# Mutating a minibinder against RNA polymerase subunit sigma-24

The target, RNA polymerase subunit sigma-24: MDPREEQEFAAYFAAKRDSVRRTAYMLCGDWHRADDLAQTAFVALHRRWRKVRDREALDAYVRKTLVRAAIDESRRPWRRERQTEDGSDLPEPAASGPQDTLGDSVATREDLLAGLKQVPPRQRAVLVLRYFDGLDVSGVAGVLGCSEGNVKSQTARGLAALRKALGTEVDAHG

The starting binder, 64 residues long: MSELLKKIKERIEKEENEEIKKRLKALKRFYEDFIEIYSGEDPEEVEKIADKYFKLFFNYLISQ

In silico complex, binder last:
Amino acid sequence: MDPREEQEFAAYFAAKRDSVRRTAYMLCGDWHRADDLAQTAFVALHRRWRKVRDREALDAYVRKTLVRAAIDESRRPWRRERQTEDGSDLPEPAASGPQDTLGDSVATREDLLAGLKQVPPRQRAVLVLRYFDGLDVSGVAGVLGCSEGNVKSQTARGLAALRKALGTEVDAHG
Amino acid sequence: MSELLKKIKERIEKEENEEIKKRLKALKRFYEDFIEIYSGEDPEEVEKIADKYFKLFFNYLISQ
Repeated sequence: MDPREEQEFAAYFAAKRDSVRRTAYMLCGDWHRADDLAQTAFVALHRRWRKVRDREALDAYVRKTLVRAAIDESRRPWRRERQTEDGSDLPEPAASGPQDTLGDSVATREDLLAGLKQVPPRQRAVLVLRYFDGLDVSGVAGVLGCSEGNVKSQTARGLAALRKALGTEVDAHG
Repeated sequence: MSELLKKIKERIEKEENEEIKKRLKALKRFYEDFIEIYSGEDPEEVEKIADKYFKLFFNYLISQ
């Protein structure tokens, strides 16, 4: 790419990096893996920078690449072993200490993420895109390459899986 | 008619940041979808669960 195109890409990257990292974190529950997923998405975008025309198309491409990478990663048993070695040496992103558990936000965050990890990866992606990234059904269908009906059915199944995961934890508490 | 749904609607109307407003609308949609999907169960129990899940998502949203 020429210097102007590199400058434009760098500006887009700087503007979107944090948002993409947060989406990746919701998909996988680990900041190291989230950084790897985000890097994969932005590397893929960099290769196609001249072919992607407008801001909405850029965002869609990055989301599609991110979600596809996250789903592929979760389907491989060997990837779980590798991620444990890479991503479990720094617990800092999860919680900072007992004081933060007094703030419901820390305990609540871990409960939500733990529940999401028990949701099948495609259903989890649907929930994250709809309810965290705020995409409508047609937007999610575009990202996943599926029908709007499939998005709705995966949403219902994803919520059922999440309810099962969190409901058991709530019962143990009470 | 839930009181949480009323508070969500009021917060959306007052919100000036378009990105936050979009996320709040997504959470309102979550609440409505959850109630509809589980409309065959006890309405009071479904509402308690929806309130709990909404608070989980909302706290995550504002802690960013």

The site is largely helical, with hydrophobic target residues such as Leu112, Tyr131, Phe132 and Leu159 lying among Arg22, Arg130 and Arg163. The binder meets it with helices 2 and 3. Every structure and binding outcome here is computed, and none is measured.

Each design is made from, and compared with, the best so far, called the reference. Mutations always refer to the binder.

## Helix 2 beside target Tyr131

The first design, p.Leu27Tyr, replaces a leucine that grazes target Tyr131. Predicted binding goes down, and the starting binder remains the reference. Tyr27 finds no lasting partner, and binder Arg29 loses its hydrogen bond to the backbone of target Leu135. The ring may fit poorly here.

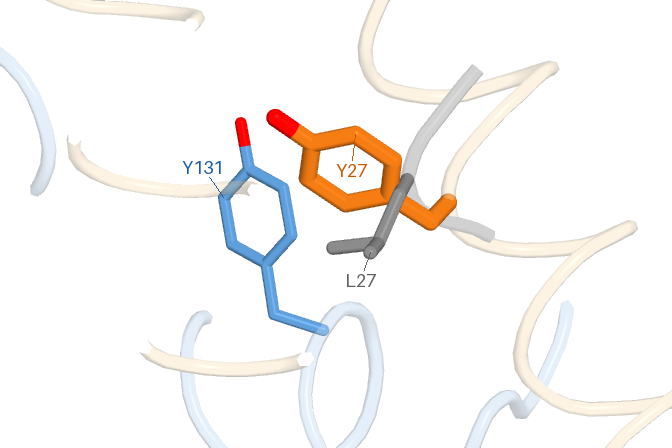
Mutation p.Leu27Tyr near target Tyr131, with the old side chain gray, the new one orange and target residues blue. Only one of the repeated predictions is pictured each time, with dashes for its possible hydrogen bonds; the text counts only contacts that most of the models share.

In p.Lys22His, the outgoing lysine lies near the like charge of target Arg63. Relative to the reference, predicted binding improves, and the mutation is carried forward. His22 rests against target Gly134 and hydrogen-bonds to its backbone, while the backbones of binder Tyr60 and Leu61 gain bonds to target Arg22. Exchanging repulsion for a hydrogen bond probably helps.

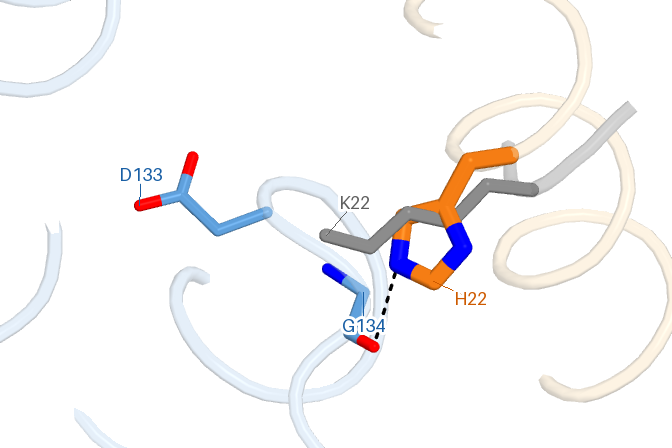
Mutation p.Lys22His with target Asp133 and Gly134.

## Helix 3 and its neighbors in helix 2

Design p.Ile37Leu/p.Lys48Tyr/p.Lys55Arg alters Ile37 in helix 2 and Lys55 in helix 3, which brush target Leu159 and Leu102 respectively, and the unengaged Lys48. Carrying these mutations, the binder is predicted to bind far worse, so they are dropped. Leu37 packs against target Leu159, the other two lack stable contacts, and binder Leu61 loses its backbone bond. These small changes do not explain so large a loss.

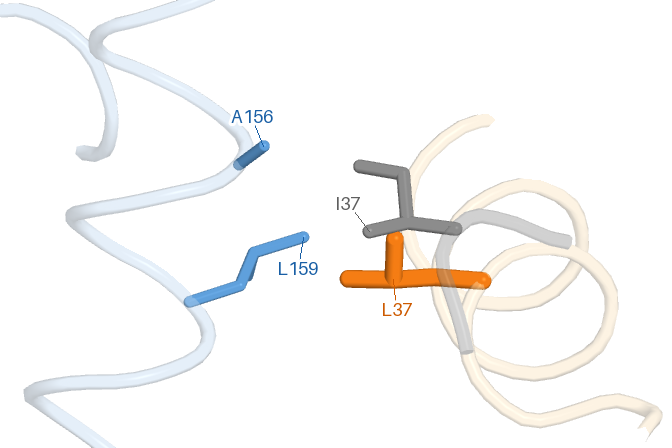
Mutation p.Ile37Leu with target Ala156 and Leu159.

In helix 3, p.Glu45Arg/p.Leu56Asn replaces a glutamate grazing target Arg163 and a leucine lying against target Asp111 and Leu112. The modelled interaction roughly matches that of the reference, which stands. Arg45 forms a salt bridge with target Asp171, and Asn56 meets target Thr108. The binder shifts, and added packing by its Phe30 and Phe34 may offset losses that include its Asp33 salt bridge.

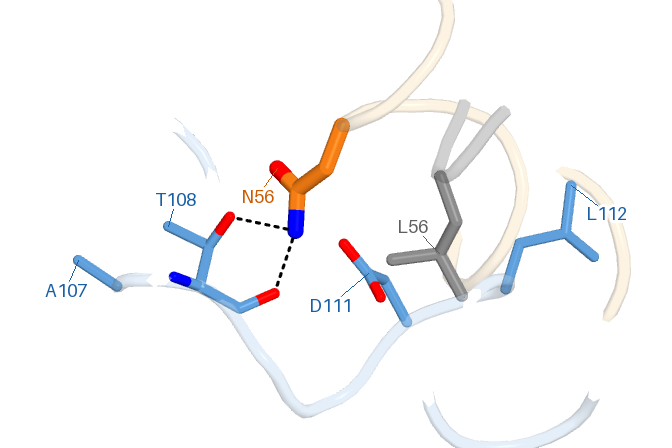
Mutation p.Leu56Asn with target Ala107, Thr108, Asp111 and Leu112.

Next, p.Phe54Ile changes a helix 3 residue with no regular target contact. The predicted consequence is weaker binding, and phenylalanine stays. Ile54 is equally unengaged, yet binder Tyr60 and Leu61 lose their backbone bonds to target Arg22. The ring may support the binder's own fold.

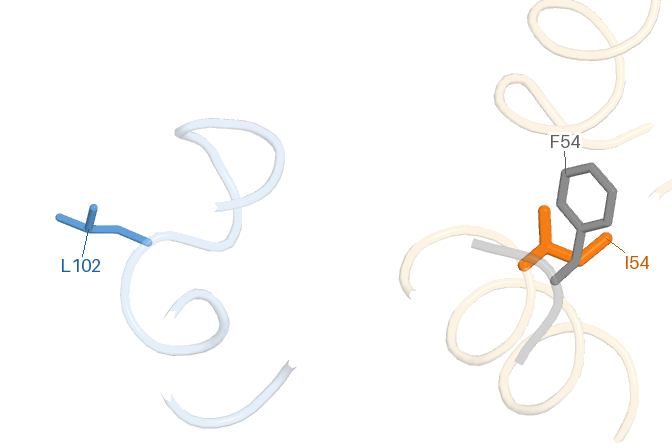
Mutation p.Phe54Ile with target Leu102.

Design p.Arg29Asn/p.Tyr53Ile spans both helices. Arg29 skims target Arg130, Tyr131 and Gly134, while Tyr53 packs against target Leu162 and Leu166 and hydrogen-bonds to the former's backbone. Predicted binding goes up, making this the reference. Both new residues touch the target only lightly, but the binder shifts and its Leu56 reaches target Leu166. Smaller side chains may let it settle better, though neither mutation can be credited alone.

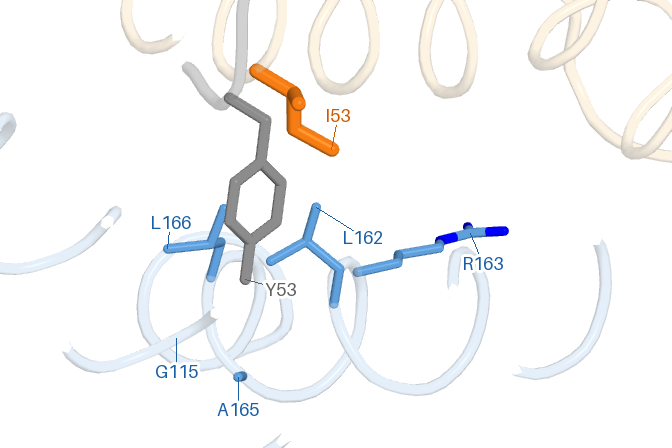
Mutation p.Tyr53Ile with target Leu162, Arg163 and Leu166.

In p.Arg23Val/p.Leu27Phe/p.Ile49Val, the arginine sits near target Arg22, the leucine grazes target Tyr131, and the isoleucine leans on target Arg163. Computed binding deteriorates sharply, and the reference stands. Val49 contacts target Arg163 and Val170, but Val23 and Phe27 find no steady partners, and binder Phe30 leaves target Leu159. A ring at binder position 27 is again a suspect, although its effect is not isolated.

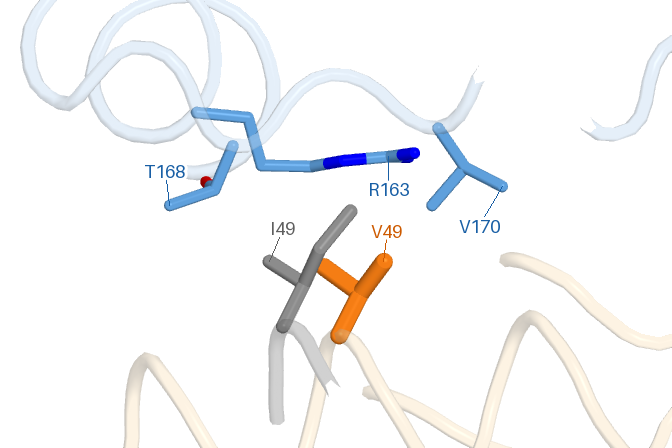
Mutation p.Ile49Val with target Arg163, Thr168 and Val170.

Design p.Arg23Tyr/p.Ile53Ser/p.Tyr60Phe changes the same arginine, an isoleucine brushing target Leu162 and Leu166, and a tyrosine resting on target Tyr25, Met26 and Leu112. This binder is predicted to bind far worse and is discarded. It cannot be placed reliably on the target, so contacts offer no explanation.

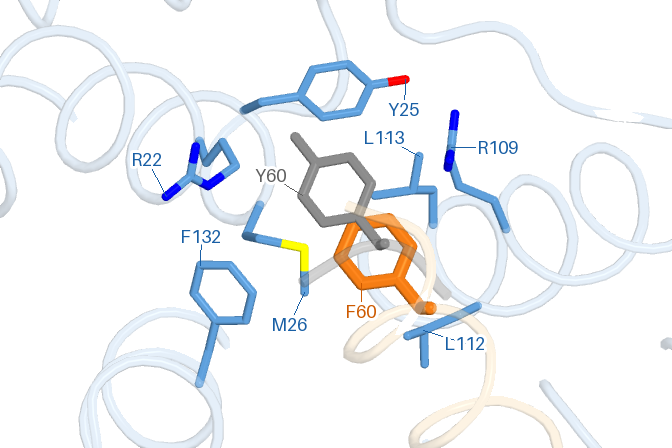
Mutation p.Tyr60Phe amid target residues including Tyr25, Met26 and Leu112.

With p.Asn59Trp, a helix 3 asparagine lacking any stable target contact becomes a large aromatic residue. The modelled interaction is weaker than that of the reference, which is retained. Trp59 packs against target Arg109, but binder Phe57 loses target Leu112 and Leu162, and binder Leu61 loses target Phe132. A contact at the rim apparently costs more valuable hydrophobic packing.

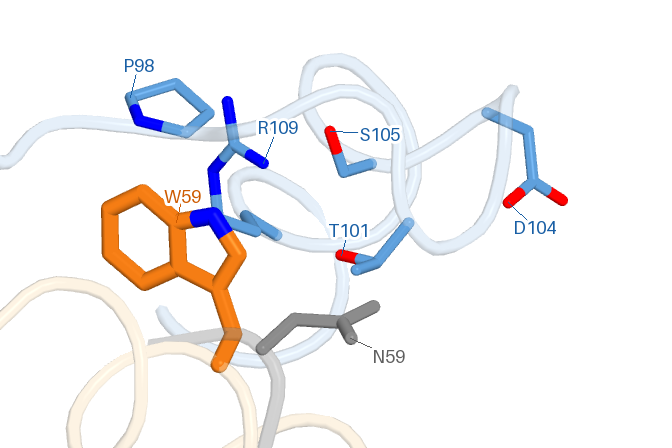
Mutation p.Asn59Trp with target Asp104, Ser105 and Arg109.

Mutation p.Ile49Ala trims the helix 3 side chain that leans on target Arg163. In the prediction, binding roughly holds, and the reference is unchanged. Ala49 only grazes target Arg163 and Thr168, while binder Tyr38 gains a hydrogen bond to the backbone of target Ala160. Bulk here seems dispensable.

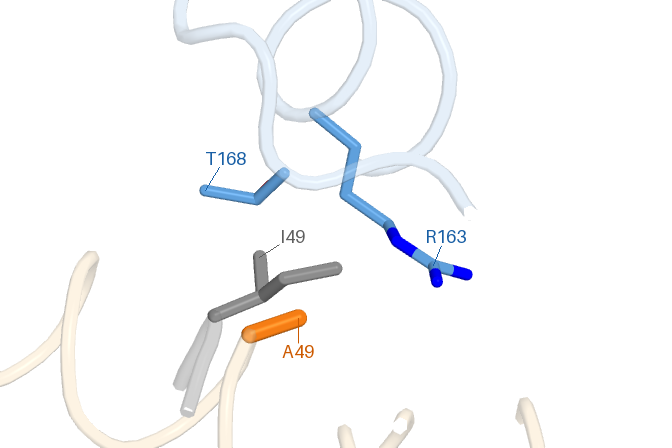
Mutation p.Ile49Ala with target Arg163 and Thr168.

## The hydrophobic patch and its charged rim

Design p.Tyr38Phe/p.Phe57Met/p.Tyr60Val changes three aromatic residues. In helix 2, Tyr38 lies against target Arg163. In helix 3, Phe57 contacts target Leu112, Phe132 and Leu162, and the binder's Tyr60 contacts target Tyr25, Met26 and Leu112. Predicted binding rises, and all three mutations enter the reference.

Binder Phe38 now covers target Leu159, Ala160 and Arg163. Met57 fits against target Leu112, Tyr131 and Phe132, and Val60 against target Met26, Arg109 and Leu112. Shedding hydroxyls and rigid bulk may suit this largely nonpolar surface, but the individual contributions are unresolved.

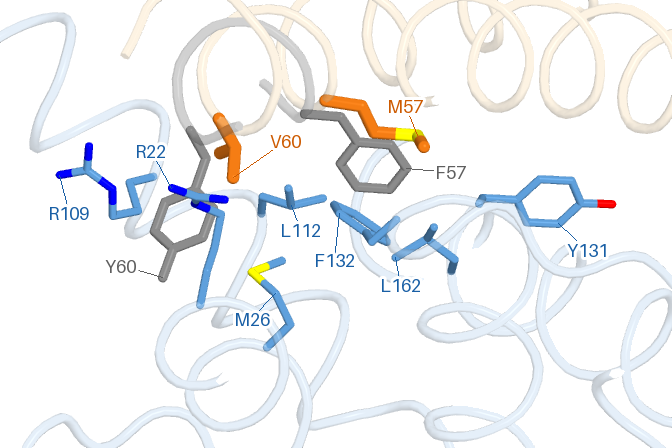
Mutations p.Phe57Met/p.Tyr60Val with target Met26, Arg109, Leu112, Tyr131 and Phe132.

Mutation p.Asn59Asp puts a charge on a residue that now rests on target Thr108. Computed binding persists about unchanged, so asparagine stays. Asp59 only skims that threonine, suggesting that the contact contributes little.

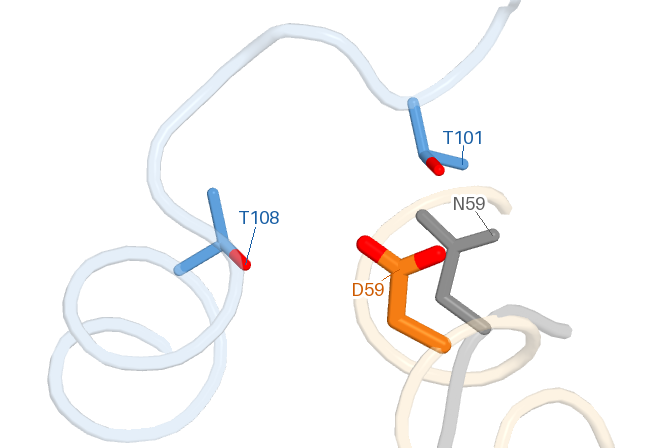
Mutation p.Asn59Asp with target Thr101 and Thr108.

In p.Met57Leu, the outgoing methionine touches target Leu112, Tyr131 and Phe132. Carrying leucine, the binder is expected to bind much like the reference, which stands. Leu57 keeps only target Leu112, but binder Val60 picks up target Phe132, perhaps compensating.

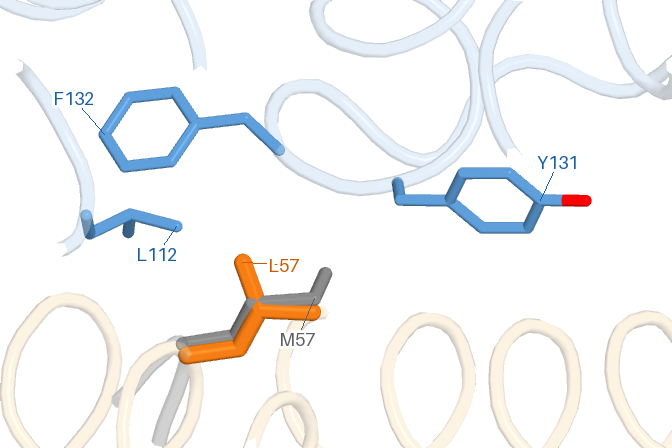
Mutation p.Met57Leu with target Leu112, Tyr131 and Phe132.

Outside the helices, p.Glu41Tyr/p.Gln64Glu replaces a glutamate salt-bridged to target Arg163 and a glutamine grazing target Arg109. The modelled interaction is about as strong as before, and neither mutation is kept. Tyr41 packs against target Arg163, while Glu64 pairs with target Arg109. One salt bridge plausibly substitutes for the other.

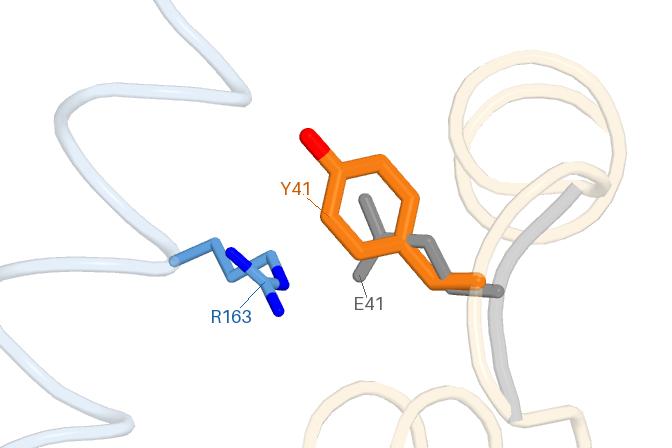
Mutation p.Glu41Tyr with target Arg163.

Mutation p.Leu56Pro replaces a helix 3 leucine seated on target Thr108, Leu112 and Leu166. The consequence is a large fall in predicted binding, and leucine stays. No dependable bound arrangement emerges. Because asparagine is tolerated here in an earlier design, the likely cause is helix disruption by proline, which lacks a backbone amide hydrogen.

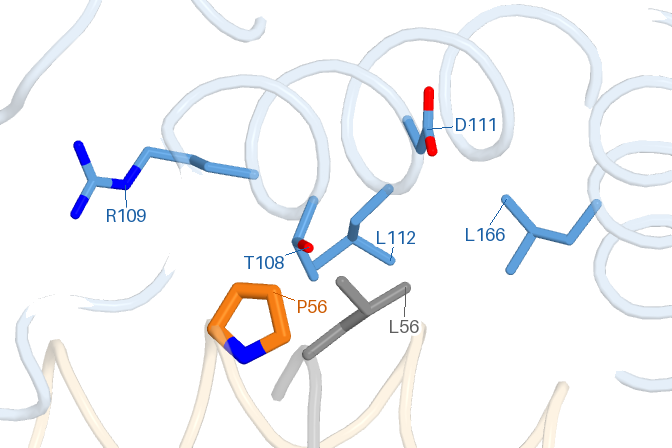
Mutation p.Leu56Pro with target Thr108, Leu112 and Leu166.

Design p.Ile53Thr/p.Met57Gln changes an isoleucine touching target Leu166 and the methionine touching target Leu112, Tyr131 and Phe132. Predicted binding goes down, and the pair is dropped. Thr53 packs against target Leu112 and Leu166, but Gln57 merely brushes target Phe132. The binder shifts, and its Phe34 and Phe38 leave target Leu159. Polar groups probably suit this patch poorly.

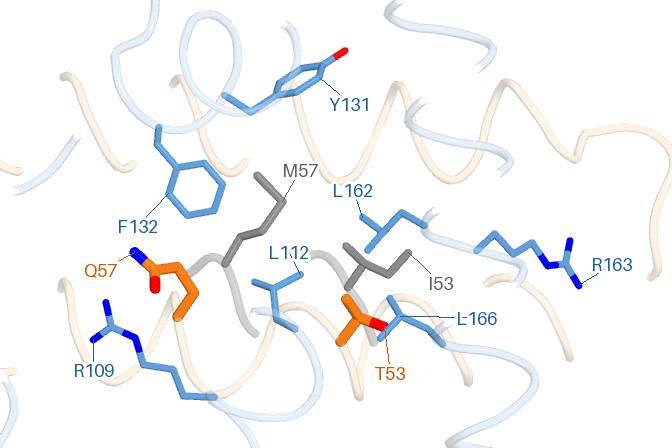
Mutations p.Ile53Thr/p.Met57Gln with target Leu112, Tyr131, Phe132 and Leu166.

In p.Asp33Gln/p.Ile49Glu, the helix 2 aspartate forms a salt bridge with target Arg130 and both packs against and hydrogen-bonds to target Tyr131. The isoleucine leans on target Arg163. Relative to the reference, predicted binding deteriorates greatly, and neither mutation is kept. Gln33 makes only a hydrogen bond to target Arg130, while Glu49 adds a salt bridge to target Arg163. Since binder position 49 tolerates alanine, losing the aspartate is the likelier cause, though it is not tested alone.

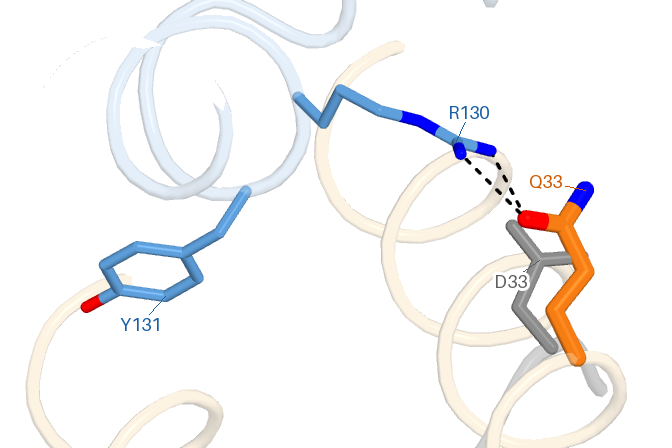
Mutation p.Asp33Gln with target Arg130 and Tyr131.

## The whole interface

The best design carries p.Lys22His/p.Arg29Asn/p.Tyr38Phe/p.Tyr53Ile/p.Phe57Met/p.Tyr60Val. It is predicted to bind far better than the starting binder, through a confidently modelled interface.

Its sequence: MSELLKKIKERIEKEENEEIKHRLKALKNFYEDFIEIFSGEDPEEVEKIADKIFKLMFNVLISQ

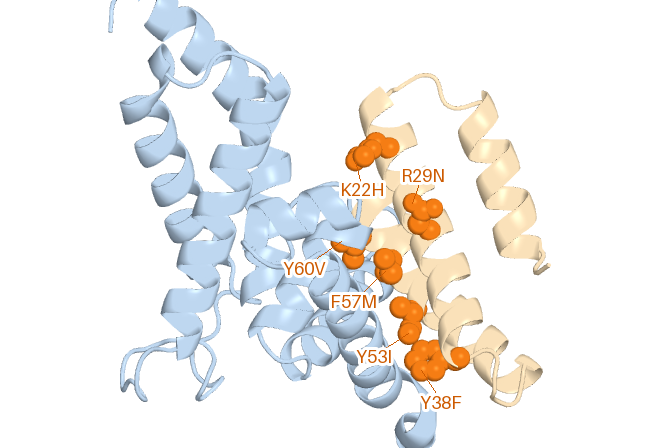
The final complex, with the target pale blue, the binder pale orange and the mutated side chains as orange spheres.

The predictions favor a hydrophobic binding face with a few well-placed polar groups. On helix 2, binder Phe30, Phe34 and Phe38 gather around target Leu159. On helix 3, nonpolar, nonaromatic side chains at 53, 56, 57 and 60 cover target Met26, Leu112, Phe132 and Leu166, with methionine or leucine serving at 57. Among the binder's polar residues, the predictions favor histidine at 22, against the target backbone at Asp133 and Gly134, and probably aspartate at 33, facing target Arg130 and Tyr131.

They disfavor proline at binder position 56, tryptophan at 59, aromatic rings at 27, isoleucine in place of Phe54, and polar residues at 53 and 57 together. An added contact with one of the target's arginines is not expected to help if it disturbs the central packing.